# Minibinder design against a Rhabditida DUF4440 domain-containing protein

Target sequence: MALSTEQIHEILKELEVSRAADLKSKDLDRLVTNNYHPDGIMIMHGPDGVKTFYGREAHKEAVRPFLFADNTDSQLTTTYVESSRDGEFIIRCGTYQFGSSTKEHKFEVIFRKLNGKYLIYHQDVHYCPDSP

Starting binder: MKKLKFSKKEKSALKKEGFSEKIIKKIENYVSLVEKKFILYAVIYGKKGAEKYFEEGIEYARKVVKEIE

All structures and changes in binding described here are computed, not measured.

## Helix 3 against the target's strands

Round 1 makes L33H/Y41L. Binder L33 rests on target Y80 and forms a backbone hydrogen bond to target E82, while binder Y41 hydrogen-bonds to target E108 and lies against I110 and H122. Placed in the starting design, the pair leaves predicted binding about where it was and is not kept. H33 preserves the old contacts, and L41 retains only target H122. New contacts elsewhere, with target Y80 and R85, may offset the loss.

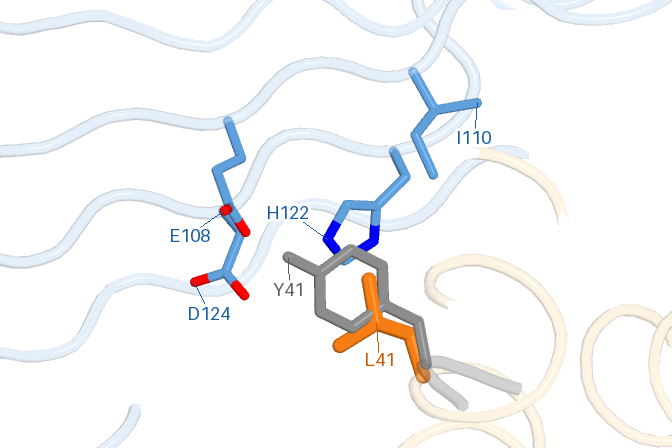
Y41L near target E108, I110, H122 and D124, with the old side chain gray, the new one orange and target residues blue. Here and below, any dashes link polar atoms that lie close in one sampled model; the text counts only contacts that most of the models share.

Round 2 tries F38W, where the phenylalanine touches target F89 and Y121. If this mutation were made, binding would probably be about the same, so F38 stays. Tryptophan meets the same partners, suggesting that the extra bulk adds little.

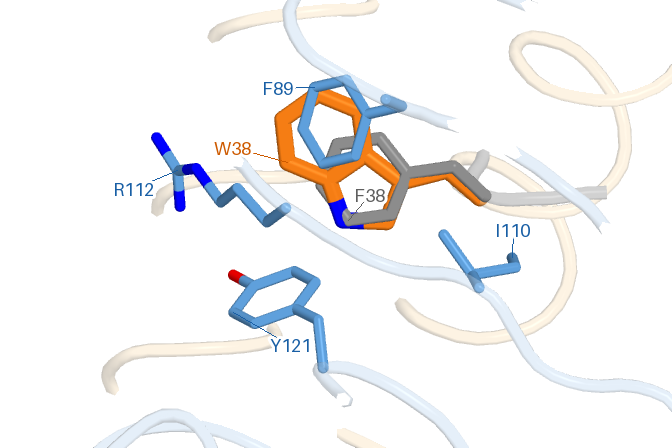
F38W beside target F89, I110, R112 and Y121.

## Helix 4 and the loops

Round 3 makes A50S/E56N. Binder A50 touches target Y54, and binder E56 forms a salt bridge with target R112 and a hydrogen bond to Y121. In this variant, the predicted hold on the target is much stronger, and it becomes the current lead. S50 still touches target Y54, while N56 gives up the salt bridge and hydrogen-bonds to target D39 and Y121. A neutral amide may suit the acidic D39 better than a carboxylate does, though neither mutation is tested alone.

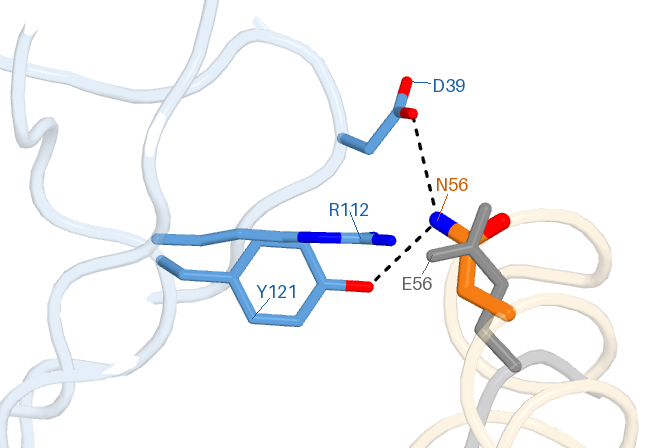
E56N among target D39, R112 and Y121.

Round 4 tries V31G/Y53H. Binder V31 grazes target R85, while binder Y53 lies on target I41 and Y121 and hydrogen-bonds to H122. Placed in the current lead, the pair shifts predicted binding sharply for the worse and is dropped. H53 keeps those partners and adds a bond to the backbone of target D39, so its contacts do not explain the decline. Glycine may loosen the loop, or the smaller ring may fit less snugly.

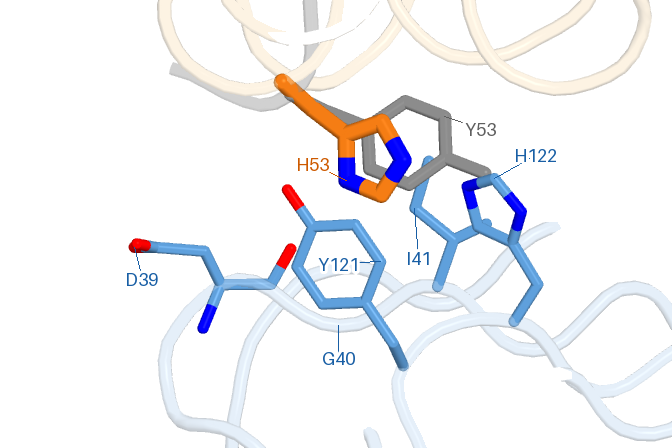
Y53H with target D39, G40, I41, Y121 and H122.

## The middle of helix 3

Round 5 makes K37M, where the lysine leans on target I91 and forms a salt bridge with target E108. With this mutation, binding would probably be severely compromised, so K37 stays. Methionine keeps only the I91 contact, which points to the lost charge pair as the likely cost.

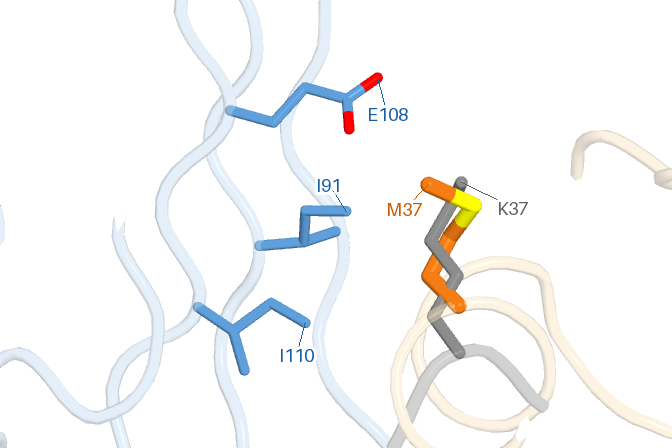
K37M near target I91, E108 and I110.

Round 6 tries F38V, replacing the ring that touches target F89 and Y121. The variant's modelled hold is stronger, and it becomes the current lead. Valine keeps target F89 and trades Y121 for I110. A compact, branched side chain may fit this hydrophobic patch better than either aromatic ring.

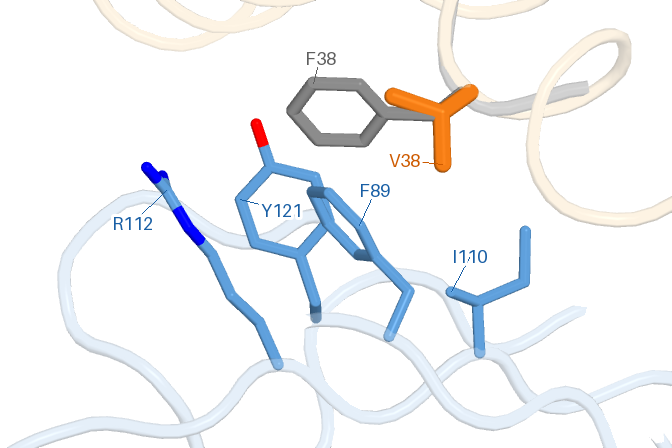
F38V beside target F89, I110, R112 and Y121.

Round 7 makes Y41Q, replacing the tyrosine that bonds to target E108 and covers I110 and H122. In the current lead, this shifts predicted binding unfavorably and is not kept. Glutamine reaches only target H122. The lost contacts probably matter here, although round 1 tolerates a similar loss in an earlier design carrying L33H.

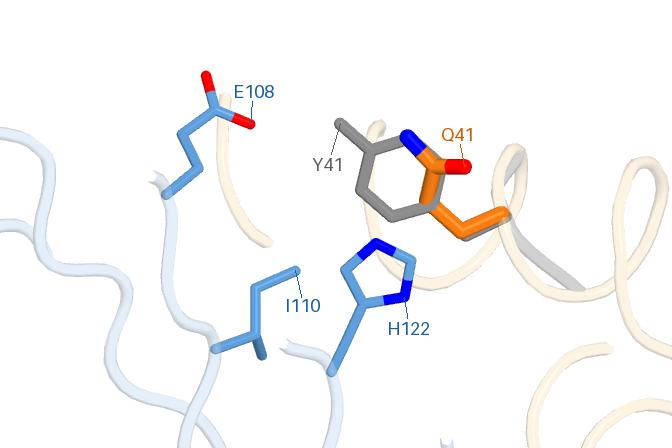
Y41Q with target E108, I110 and H122.

## In and beside the target's R85 loop

Round 8 tries V31S/V64L, changing two valines that only brush target R85. With both mutations, binding would probably be improved, and this becomes the current lead. S31 still makes little contact, but L64 settles against target R85, which also gains contacts from binder Y30 and E35. Leucine's longer reach may help, though its effect cannot be separated from the serine's.

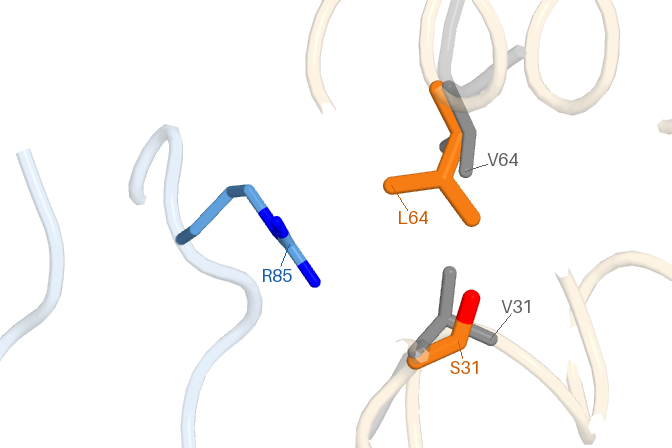
V64L and V31S around target R85.

Round 9 makes V34N/S50W. Binder V34 nestles among target E82, S83, S84, F89 and I91, and binder S50 touches target Y54. The variant's predicted hold is far weaker, and it is dropped. No reliable bound structure emerges, so new contacts are unknown. Burying a polar amide or crowding the loop with tryptophan could each be responsible.

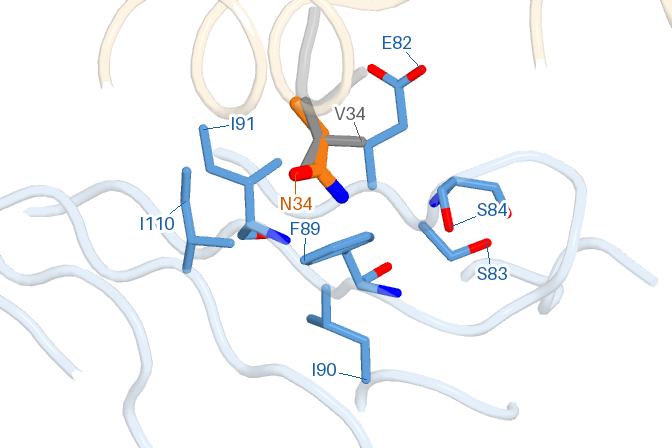
V34N with target E82, S83, S84, F89, I90, I91 and I110.

## The tyrosines of helices 3 and 4

Round 10 tries Y41K/Y53F. Binder Y41 contacts target E108, I110 and H122, and binder Y53 contacts target I41, Y121 and H122. Added to the current lead, the pair shifts computed binding unfavorably and is not kept. K41 forms salt bridges with target E108 and D124 but leaves I110, while F53 loses the hydrogen bond to target H122. The new charge pairs apparently cannot replace what the tyrosines provide.

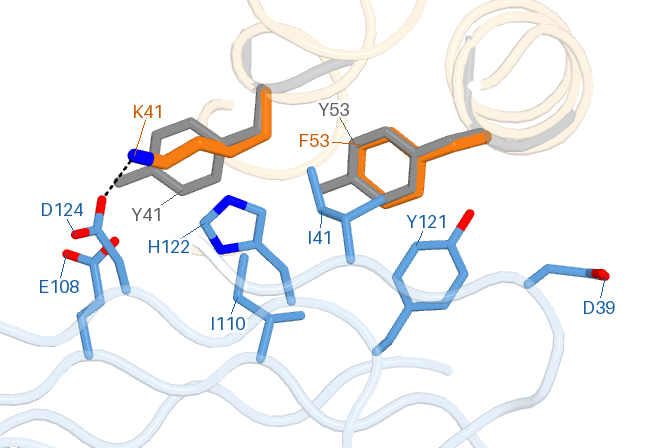
Y53F and Y41K with target D39, I41, E108, I110, Y121, H122 and D124.

Round 11 makes Y41F/Y60A, changing the tyrosine bonded to target E108 and another that rests on target F89. If these mutations were made, binding would probably suffer greatly, so both tyrosines stay. F41 keeps target I110 and H122 but loses E108, and A60 still touches target F89. The missing hydroxyl, the much smaller side chain at 60, or both may be the cause.

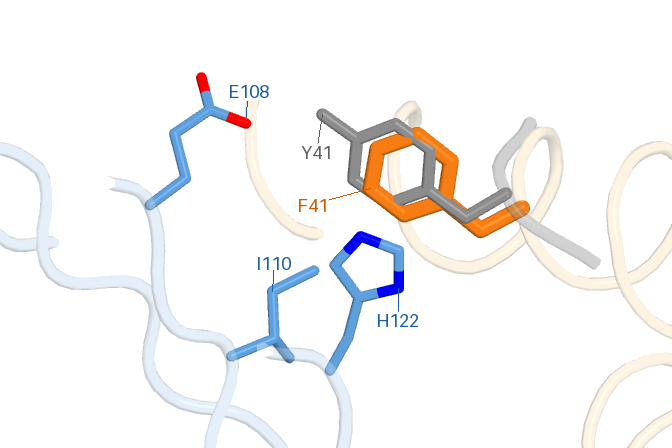
Y41F near target E108, I110 and H122.

## The edge of the interface

Round 12 tries Y30S, at a residue whose backbone hydrogen-bonds to target R85. The variant's predicted hold is essentially unchanged, and Y30 stays. Serine makes the same bond, which presumably depends little on the side chain.

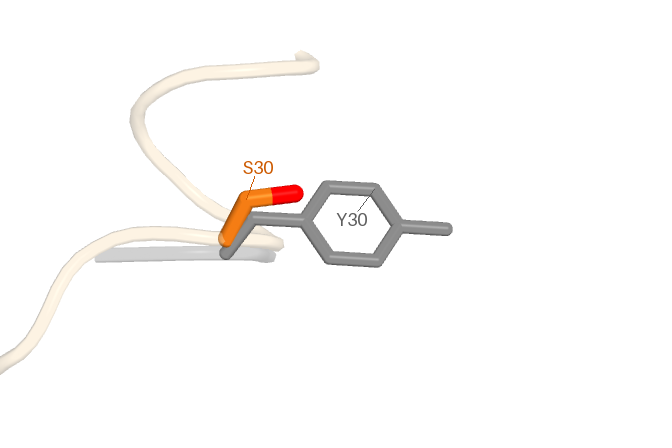
Y30S, with no target residue close enough to be drawn.

Round 13 makes K2R, at a loop residue with no steady target contact in the current lead. The mutation leaves predicted binding about where it was and is not kept. Arginine reaches target Y80, but this peripheral contact seems to add little.

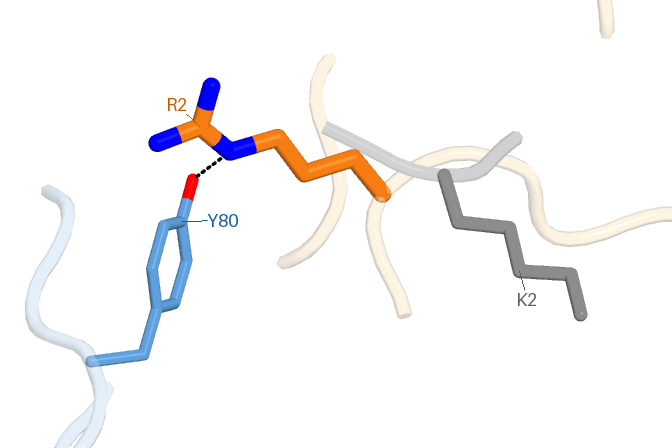
K2R beside target Y80.

## Along helix 3 and across to helix 4

Round 14 tries Y45F/Y53K. Binder Y45 lies over target I41, I43 and H122 with a backbone bond to Y54, while binder Y53 touches target I41 and Y121 and bonds to H122. With this pair, binding would probably be badly compromised, so it is dropped. F45 retains only target I43, and K53 bonds to the backbone of target D39 instead of H122. Both positions lose that histidine, which may explain the decline.

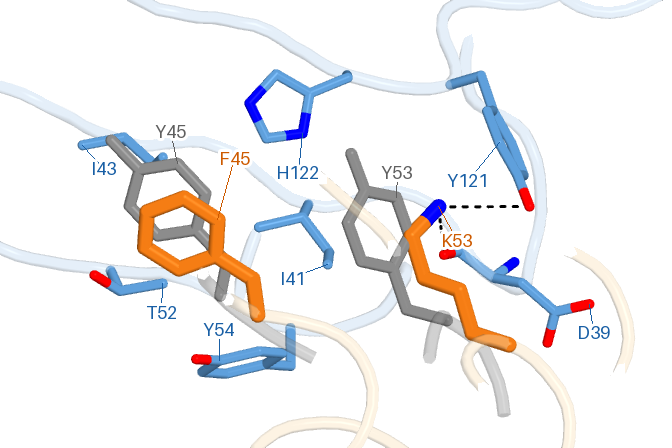
Y45F and Y53K with target D39, I41, I43, T52, Y54, Y121 and H122.

Round 15 makes E35M. The glutamate touches target S84 and holds target R85 through a salt bridge and a hydrogen bond to its backbone. The variant's modelled hold is weaker, so E35 stays. Methionine keeps only S84, and binder Y30 and L64 also lose R85, suggesting that the acid positions this arginine for its other partners.

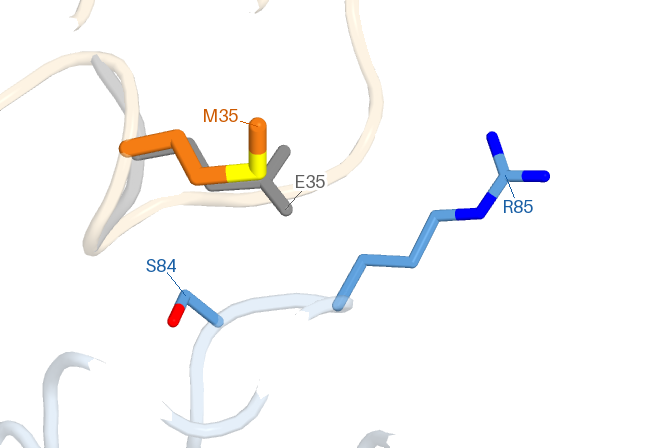
E35M next to target S84 and R85.

Round 16 tries V38A, where the valine sits against target F89 and I110. Placed in the current lead, it shifts predicted binding unfavorably and is not kept. Alanine touches only F89 and is probably too short to span the patch.

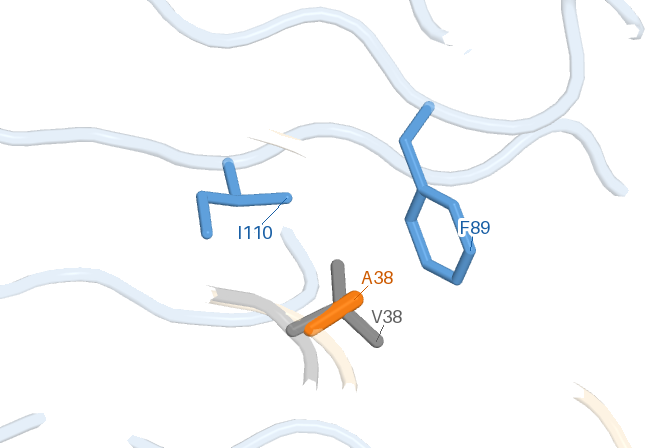
V38A beside target F89 and I110.

Round 17 makes E35M/Y53N. Binder E35 engages target S84 and R85, and binder Y53 engages target I41, Y121 and H122. If both mutations were made, binding would probably be compromised, so neither is kept. M35 again loses target R85, while N53 keeps the tyrosine's partners and bonds to the backbone of target D39. E35M is unfavorable alone and could account for the result.

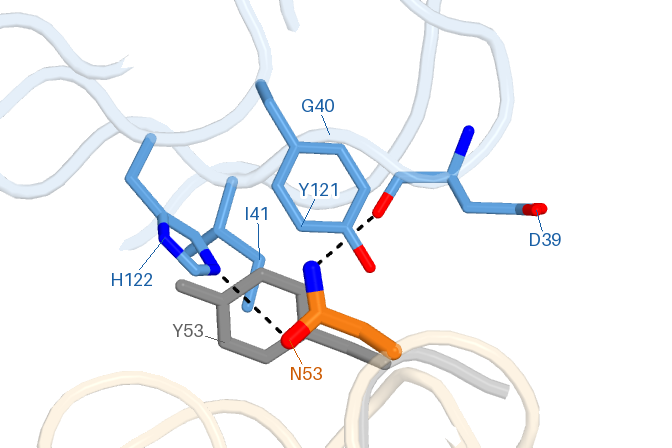
Y53N with target D39, G40, I41, Y121 and H122.

Round 18 tries Y41H, replacing the ring that spans target E108, I110 and H122. The variant's predicted hold is weaker, and Y41 stays. Histidine touches and hydrogen-bonds to target H122 alone, probably lacking the reach for the other two.

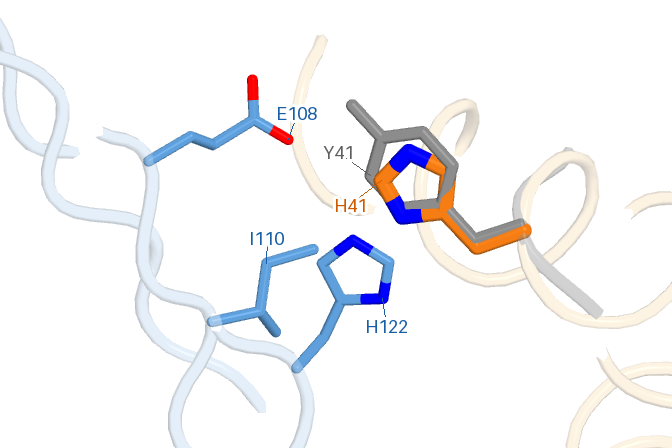
Y41H near target E108, I110 and H122.

## The whole interface

The best design is the lead from round 8. It carries V31S/F38V/A50S/E56N/V64L and is predicted to bind far better than the starting binder, with a confidently modelled interface.

Final binder: MKKLKFSKKEKSALKKEGFSEKIIKKIENYSSLVEKKVILYAVIYGKKGSEKYFENGIEYARKLVKEIE

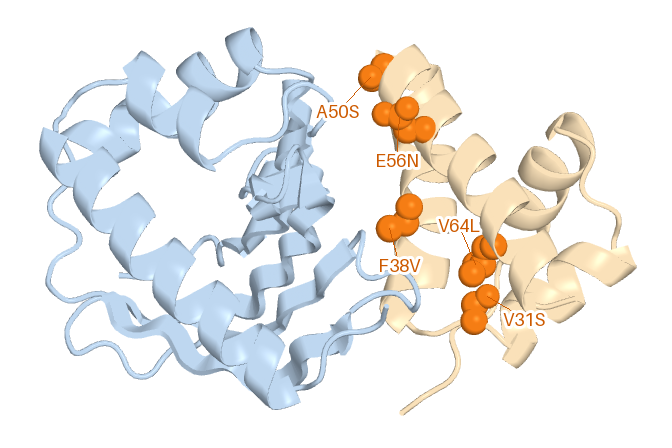
The final complex, with the target pale blue, the binder pale orange and side chains that differ from the start as orange spheres.

The predictions favor a hydrophobic center flanked by matched charges. On binder helix 3, that means valine at 34 against target F89 and I91, and valine at 38 against target F89 and I110, where alanine and large rings both fare less well. Binder E35 pairs with target R85 and binder K37 with target E108, and methionine is a poor substitute for either.

Tyrosine is preferred at binder 41, where it combines a hydrogen bond with broad packing. Glutamine and histidine are unfavorable there, and leucine is tolerated in its one early pairing. Paired mutations offer less direct support for keeping V34, Y45, Y53 and Y60, and for choosing S50 with N56 and S31 with L64.

The predictions argue against removing the salt bridges at binder 35 and 37, or giving up aromatic contacts merely to gain polar ones. They show little benefit from the changes tried at peripheral positions 2 and 30.